Biochemist: What are the two sequences?

Structural biologist: The target is a DUF4440 domain-containing protein from Chloroflexota: MDWVRFMNAGDVERLGSLFMPAAVWIPKDEPALEGWGAISGWFQRVFGSYQYQLSVSDPVVRFAGDWAVESARVLTIVAPLDGTESSTHNGAYTIIWRRRDDELWAIDRYIDDSG

The starting minibinder, 64 residues long, is: KKKKKKSSKKYLKMIKVLLDLLEDIFEEIDDDDDDDDNSSSRESRKEEYDTLKEIILELLEEMQ

In silico complex, binder last:
């Protein structure tokens, strides 16, 4: 799971290689972020203040040709870089993947279903 | 406590995003409808769309 590893490393550039330019991300408790410009801005803000530690369980991937739908449960630990108290979140996500012309898969939609 | 007030707004936003995606894909296939040289490819993409749509609708039902 490359996107989880890159999230845990705070690697915005490598995360960018996994997103379609016009991808849409629906984060928890925030308006939808449309396009890599808005999404990367979010990553830069949060990685500047926090370290993320994601653990994914029960991933299910269903394919429809050049599209794939991934759903999973996720445990997220958010640790402020200033050393203050970490928070832990349980949730789920859905990713709509698109196969590109170079045969690599990229995120077209990311939906955070933390409830 | 079967339903939460804030999850209804978030769920509606997710529906809009996913239905807009499906509409864009459908319109892309429909644009090919003007060309008769790709009928086999168009049929394959229609089946792909139907499969994706069913997967998305099942997910939306589960999230509710």
């Amino acid at each position: 799971m490359d996107w989880v590893r890159f999230m845990n490393a705070g690697d915005v550039e490598r995360l960018g290689s996994l997103f379609m330019p016009a991808a849409v991300w629906i984060p928890k408790d925030e308006p939808a972020l449309e396009g890599w410009g808005a999404i990367s801005g979010w990553f830069q803000r949060v990685f500047g203040s926090y370290q993320y530690q994601l653990s994914v369980s029960d991933p299910v991937v269903r394919f429809a040709g050049d599209w794939a739908v991934e759903s999973a449960r996720v445990l997220t630990i958010v640790a402020p870089l200033d050393g203050t108290e970490s928070s832990t979140h349980n949730g789920a996500y859905t990713i709509i993947w698109r196969r590109r012309d170079d045969e690599l898969w990229a995120i077209d939609r990311y939906i955070d279903d933390s409830g | 406590k079967k339903k939460k007030k804030k999850s209804s707004k978030k769920y509606l936003k997710m529906i809009k995003v996913l239905l807009d995606l499906l509409e864009d894909i459908f319109e892309e296939i429909d644009d090919d409808d003007d060309d008769d040289d790709n009928s086999s490819s168009r049929e394959s993409r229609k089946e792909e769309y139907d499969t994706l749509k069913e997967i998305i609708l099942e997910l939306l039902e589960e999230m509710q």

Biochemist: And the site?

Structural biologist: Two binder helices lie across the target's strands. The first covers target Ile26, Trp67, Ile96, Arg109 and Ile111; the second runs past target Ala64, Arg62, Val69 and Thr94. Structures and binding effects alike are computed predictions, not measurements. Each design makes replacements in the template, the best binder so far.

Biochemist: If the template acquires p.Met14Leu and p.Glu58Leu, which way does predicted binding move?

Structural biologist: Sharply downward, with no reliable pose. In the template, Met14 touches target Ile26 and Ile111, and Glu58 pairs with target Arg62. Leucine cannot form that salt bridge, which may contribute.

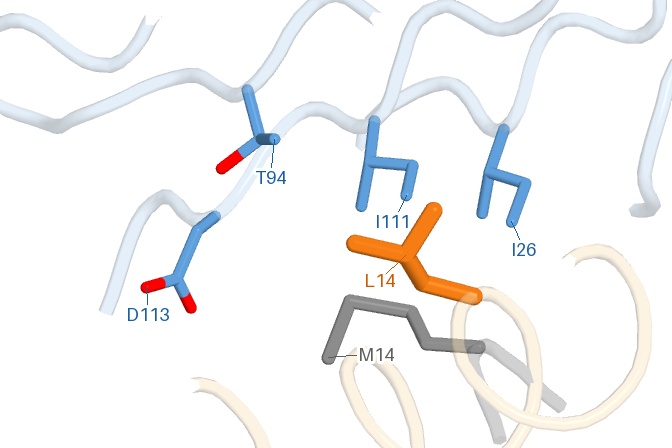
p.Met14Leu overlaid on the earlier pose near target Ile26 and Ile111, with old side chain gray, new orange and target residues blue. Throughout, dashed lines are the polar contacts of just the one model drawn; the text follows the consensus of the predictions, so the two can differ.

Biochemist: Do p.Lys13Arg, p.Ile25Leu and p.Leu52Tyr make the binder less effective?

Structural biologist: Yes, far less, by prediction. Lys13 hydrogen-bonds to the target backbone at Glu30, while Ile25 and Leu52 rest against target Trp67. Tyrosine might crowd that ring, but the variant's placement is too uncertain to tell.

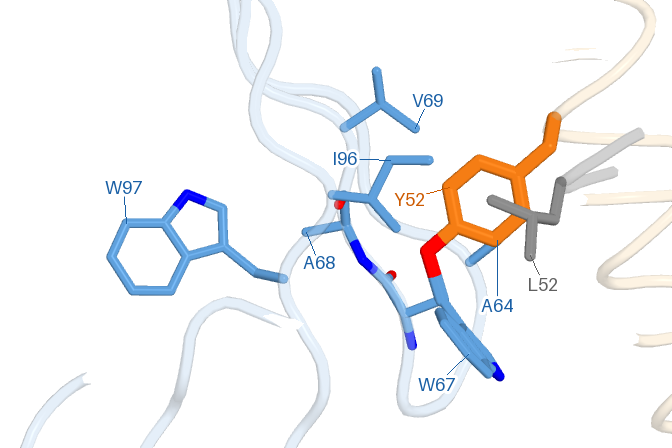
p.Leu52Tyr near target Ala64, Trp67 and Val69.

Biochemist: With p.Leu52Val and p.Leu59His, is the target bound more or less avidly?

Structural biologist: Much less avidly, the model suggests, and no convincing complex forms. The two leucines meet target Trp67 and Thr94 respectively. Valine shortens one contact and histidine makes the other polar; either could matter.

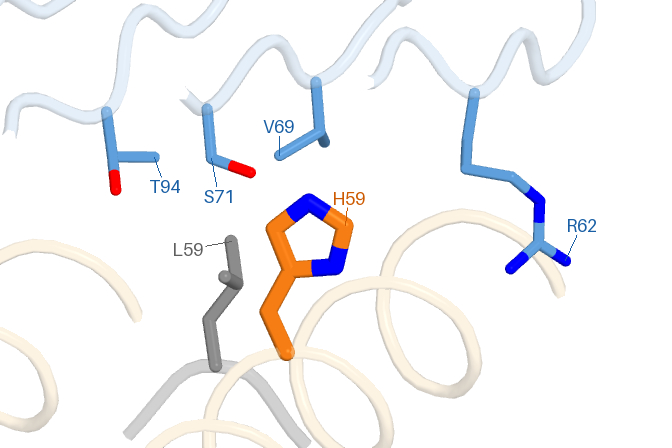
p.Leu59His near target Ser71 and Thr94.

Biochemist: How do p.Ile25Val and p.Glu58Met rank against the template?

Structural biologist: Far below it in predicted binding, without a dependable pose. Valine trims a side chain touching target Trp67, and methionine removes the charge facing target Arg62. Both failed designs altering Glu58 sacrifice its salt bridge.

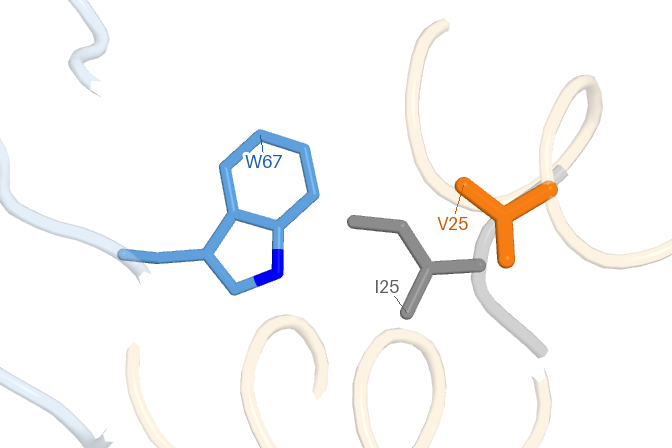
p.Ile25Val beside target Trp67.

Biochemist: What do p.Leu18Ser, p.Leu21Gly and p.Ile55Met do to the bound state?

Structural biologist: They are predicted to destabilise it severely, leaving no trustworthy pose. The leucines together cover target Trp67, Ile96, Arg109 and Ile111, and Ile55 meets target Arg62 and Val69. Serine and glycine probably strip away hydrophobic packing and weaken the helix.

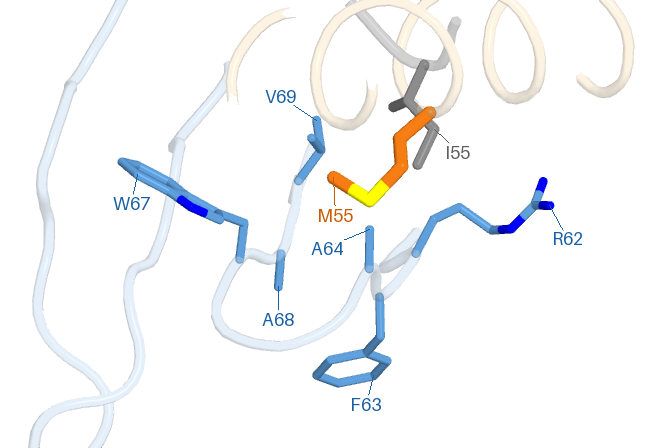
p.Ile55Met near target Arg62 and Val69.

Biochemist: Suppose the template takes p.Leu21Phe and p.Ile25Val. Where does binding go?

Structural biologist: Upward, in the prediction, and this becomes the template. Phe21 keeps leucine's partners, target Trp67, Ile96 and Arg109, and Val25 still touches that tryptophan. Lys13 gains a backbone hydrogen bond at target Pro27, while some packing elsewhere lapses. A broad ring beside a smaller neighbour may fill the surface better, though neither is tested alone.

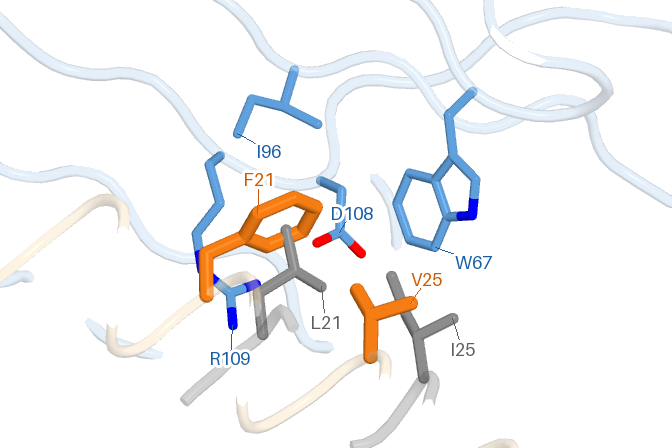
p.Leu21Phe and p.Ile25Val by target Trp67, Ile96 and Arg109.

Biochemist: Is the binder less effective with p.Phe21Tyr, p.Glu28Asp and p.Glu58Phe?

Structural biologist: Yes, drastically so in the model, which cannot place it securely. Tyrosine adds a hydroxyl near target Ile96, aspartate shortens the acid reaching target Arg98, and phenylalanine cannot form a salt bridge with target Arg62.

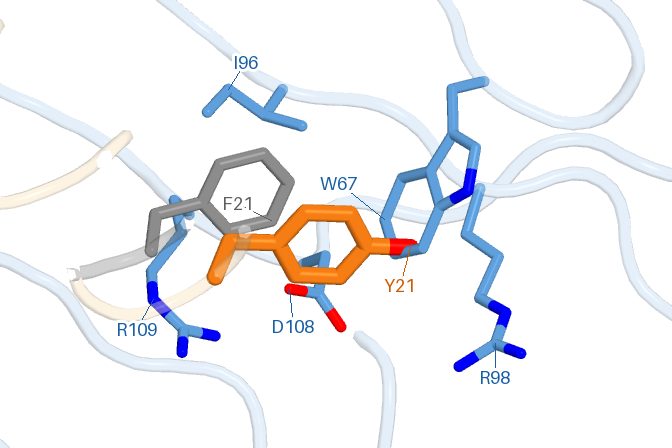
p.Phe21Tyr overlaid on the earlier pose near target Trp67 and Ile96.

Biochemist: Do p.Glu28Ala, p.Ile55Leu and p.Leu59Ser give more or less avid binding?

Structural biologist: Less avid, as computed. Ala28 loses the salt bridge to target Arg98, while Leu55 retains target Arg62 and Val69. Ser59 adds hydrogen bonds to target Ser71 and Thr94, but Lys13 and Glu48 lose theirs to the target backbone at Pro27 and Asp66. The losses apparently outweigh the gains.

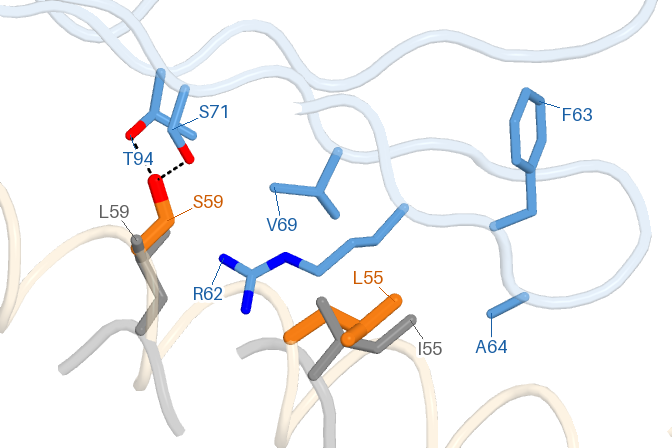
p.Ile55Leu and p.Leu59Ser near target Arg62, Val69, Ser71 and Thr94.

Biochemist: Where would you rank p.Val25Ile, p.Glu48Asn and p.Glu62Lys?

Structural biologist: Below the template in predicted binding. Ile25 still meets target Trp67. Glu48 lies along target Ala64, Gly65 and Trp67 and hydrogen-bonds to the target's Asp66 backbone; shorter Asn48 keeps only the alanine contact. Lys62 forfeits a salt bridge with target Arg62.

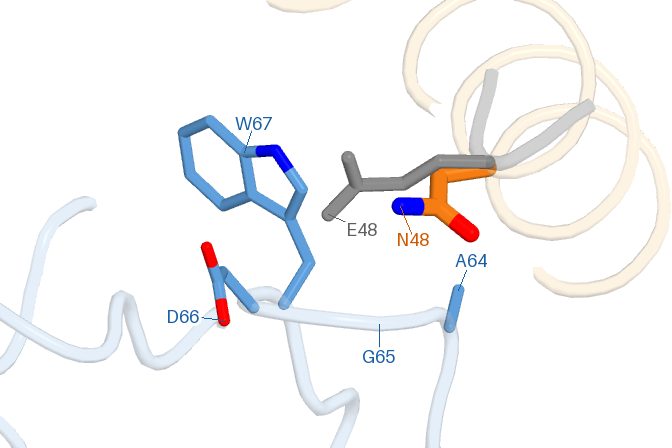
p.Glu48Asn beside target Ala64 through Trp67.

Biochemist: How do p.Phe21Tyr and p.Ile55Leu affect the bound state?

Structural biologist: The model has it greatly destabilised, with no settled pose. Leu55 kept its contacts with target Arg62 and Val69 earlier, so suspicion leans toward the hydroxyl near target Trp67 and Ile96.

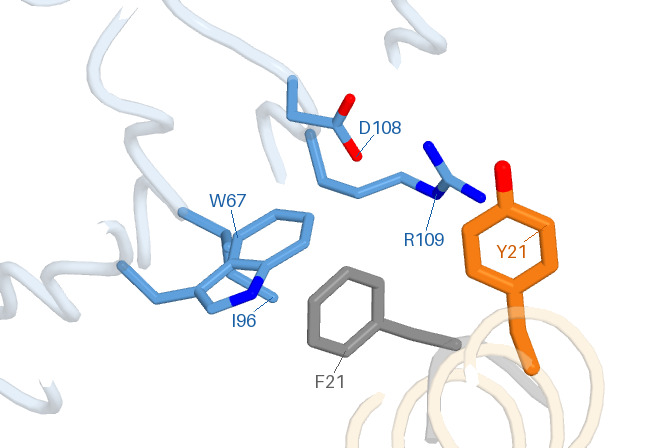
p.Phe21Tyr overlaid on the earlier pose by target Trp67, Ile96 and Arg109.

Biochemist: Given p.Phe21Tyr, p.Glu28Thr and p.Glu58Asp, which direction does binding take?

Structural biologist: Steeply downward, the prediction says, and the pose is unreliable. Besides adding the hydroxyl, this removes the charge facing target Arg98 and shortens the acid facing target Arg62, so the causes are entangled.

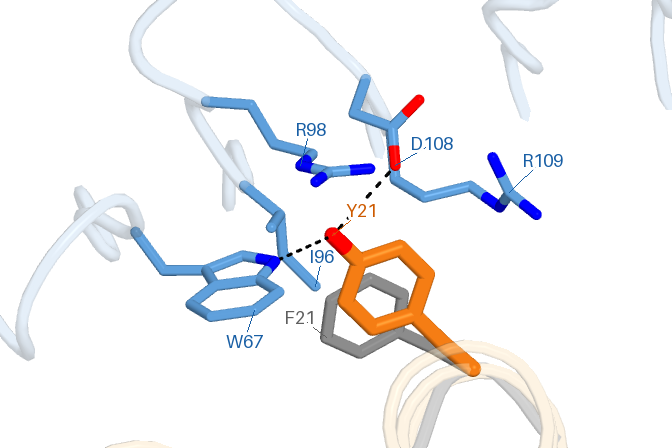
p.Phe21Tyr near target Trp67, Ile96 and Arg98.

Biochemist: Do p.Val17Phe and p.Glu62Gln reduce the binder's effectiveness?

Structural biologist: No, it is predicted to be about equally effective, and the template stays. Phe17 keeps target Ile26 and Ile111 and also reaches target Val24 and Arg109, while Gln62 loses the salt bridge to target Arg62. These may cancel, or both matter little.

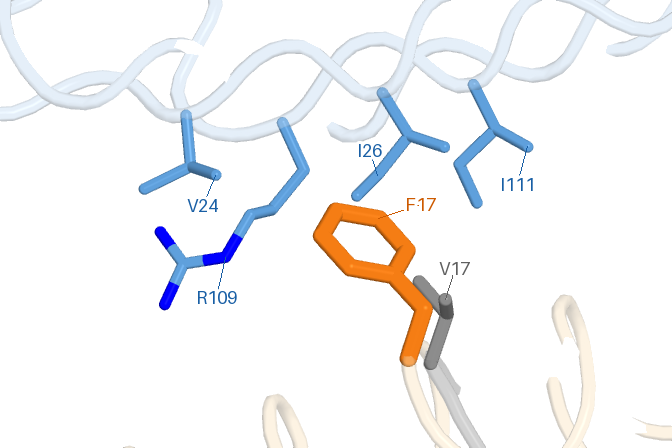
p.Val17Phe among target Val24, Ile26, Arg109 and Ile111.

Biochemist: Does a design with p.Leu52Trp and p.Leu59Phe bind more or less avidly?

Structural biologist: Far less avidly, by prediction. Leu52 fits against target Ala64 and Trp67, and Leu59 against target Thr94. The rings may be too bulky, though no credible pose shows a clash.

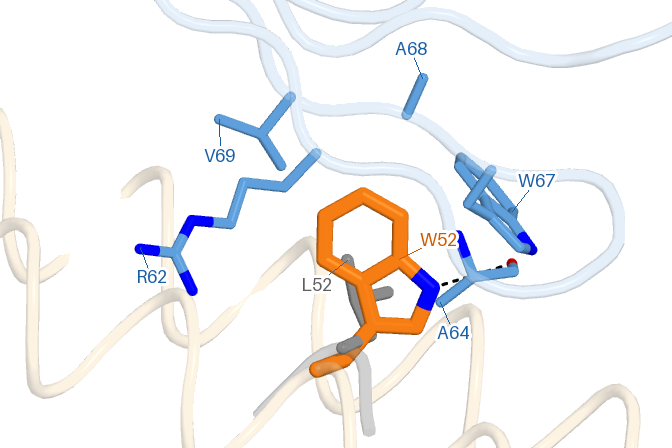
p.Leu52Trp near target Ala64, Trp67 and Val69.

Biochemist: How does the pair p.Phe21Tyr and p.Val25Ile rank?

Structural biologist: Far below the template in modelled binding, with no firm placement. Both positions face target Trp67, and Ile25 has been compatible with a pose before. Every Tyr21 design has failed, suggesting that this patch accommodates the hydroxyl poorly.

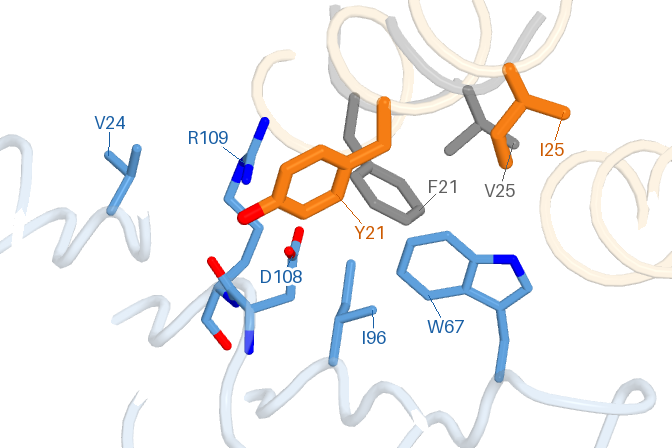
p.Phe21Tyr and p.Val25Ile overlaid on the earlier pose near target Trp67 and Ile96.

Biochemist: What happens to the bound state with p.Leu18Gln, p.Phe21Asn and p.Glu62Lys?

Structural biologist: It is strongly destabilised in the prediction, and the binder shifts. Gln18 keeps target Ile111, and both amides hydrogen-bond to target Arg109. However, Asn21 abandons target Trp67 and Ile96, Met14 leaves target Ile111, and Lys62 loses its salt bridge. Polar bonds seem a poor exchange for hydrophobic cover here.

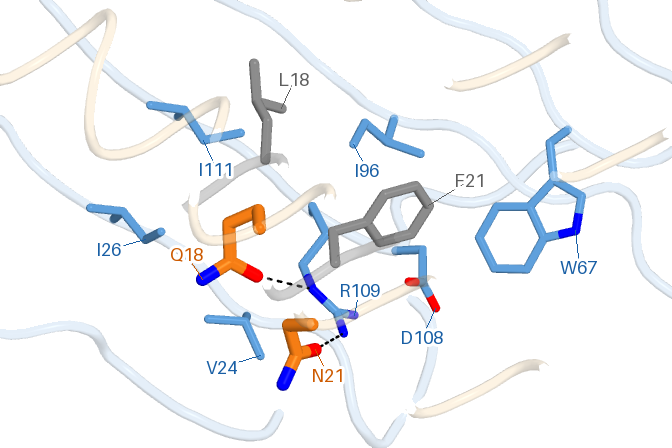
p.Phe21Asn and p.Leu18Gln near target Ile96, Arg109 and Ile111.

Biochemist: If the template gains p.Asp37Leu and p.Leu59His, how does binding move?

Structural biologist: Upward, as modelled, so both carry forward. Loop position 37 makes no lasting target contact before or after. His59 trades leucine's packing against target Thr94 for a hydrogen bond, which suits that hydroxyl, although the loop could contribute indirectly. The earlier His59 failure may therefore reflect Val52.

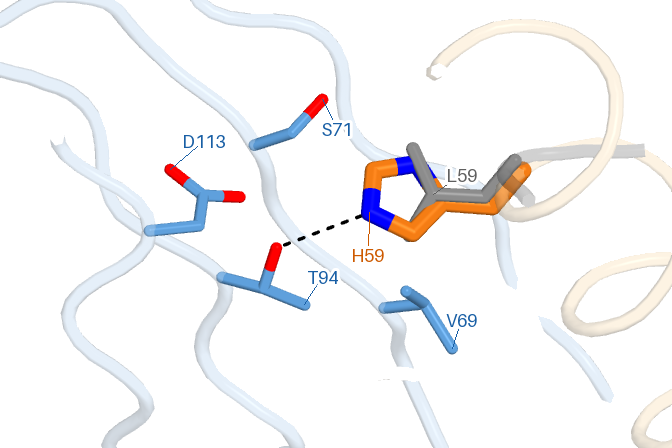
p.Leu59His beside target Ser71 and Thr94.

Biochemist: Do p.Phe21Leu and p.Ile55Met leave the binder less effective?

Structural biologist: Yes, much less, the model indicates. Leu21 retains phenylalanine's partners, Met55 adds target Phe63 and Ala64 to its own, and Lys10 slips off target Gly115. Those contacts hardly explain the drop; the smaller Leu21 may fit less snugly.

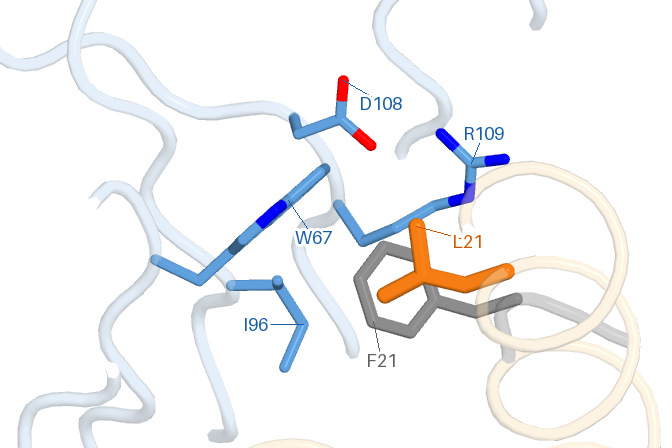
p.Phe21Leu near target Trp67, Ile96 and Arg109.

Biochemist: With p.Arg45Tyr and p.Glu58Arg, is binding more or less avid?

Structural biologist: It is expected to be far less avid, with no believable pose. Arg45 has no steady target partner, whereas Arg58 swaps attraction to target Arg62 for likely repulsion.

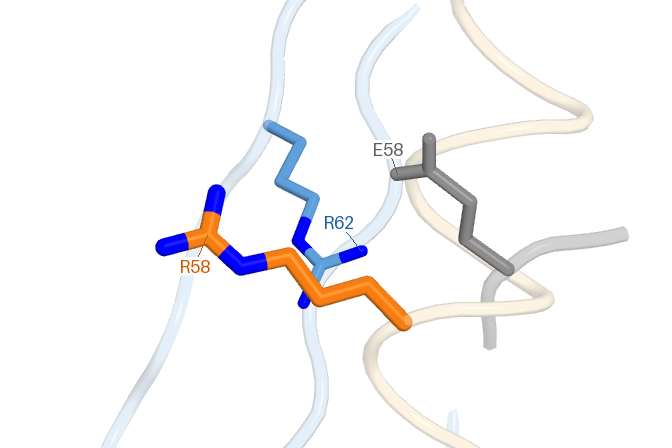
p.Glu58Arg overlaid on the earlier pose beside target Arg62.

Biochemist: How do p.Lys10Ala, p.Met14Leu and p.Val17Tyr rank against the template?

Structural biologist: Above it in predicted binding, and all are kept. Ala10 gives up lysine's contacts with target Asp113 and Ser114 but still touches target Gly115. Lys6 now forms a salt bridge with that aspartate, and Ser7 a backbone hydrogen bond with the glycine. Leu14 retains target Ile111 and Asp113, and Tyr17 target Ile26 and Ile111. Perhaps alanine lets the binder's N-terminal loop approach, but no replacement is isolated.

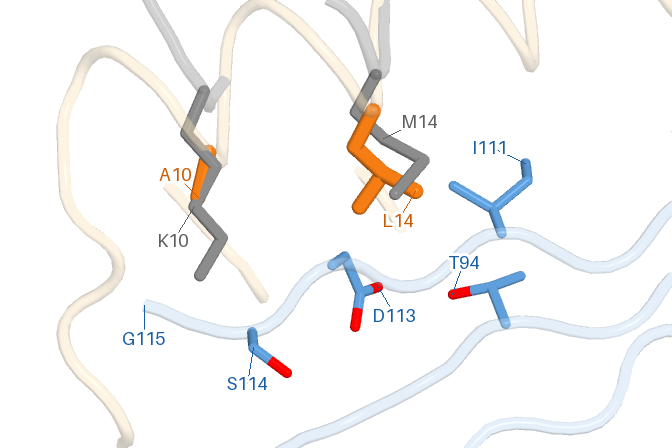
p.Lys10Ala and p.Met14Leu near target Ile111, Asp113 and Gly115.

Biochemist: Which design is best overall?

Structural biologist: That last one, with a confidently modelled interface and far better predicted binding than the start: KKKKKKSSKAYLKLIKYLLDFLEDVFEEIDDDDDDDLNSSSRESRKEEYDTLKEIILEHLEEMQ

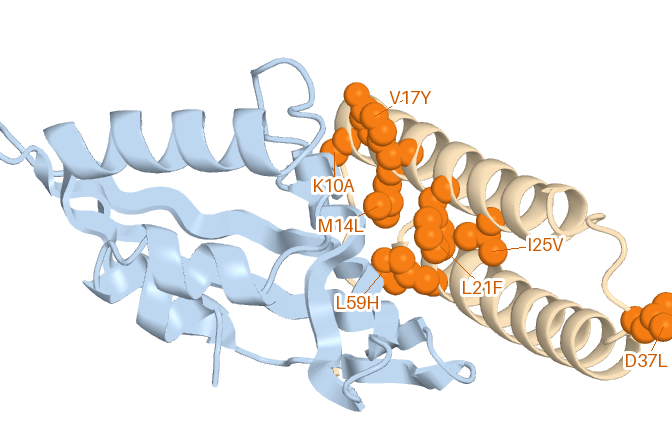
The final complex, target pale blue and binder pale orange, with side chains differing from the start as orange spheres.

Biochemist: What does this target want from a binder?

Structural biologist: The predictions favor a hydrophobic centre: binder Phe21 over target Trp67, Ile96 and Arg109, with Val25 and Leu52 against the tryptophan. Leu14, Tyr17 and Leu18 cover the patch around target Ile111, and Ile55 meets target Val69.

Around that, they favor acids facing arginines: binder Glu58 and Glu62 at target Arg62, Glu28 at target Arg98, and Asp24 at target Arg109. Binder Glu48 and Lys13 hydrogen-bond to target backbone, His59 to target Thr94, and Lys6 pairs with target Asp113.

They disfavor tyrosine or smaller residues at binder position 21, resizing Leu52, and replacing Glu58, although each warning rests on designs with several replacements at once.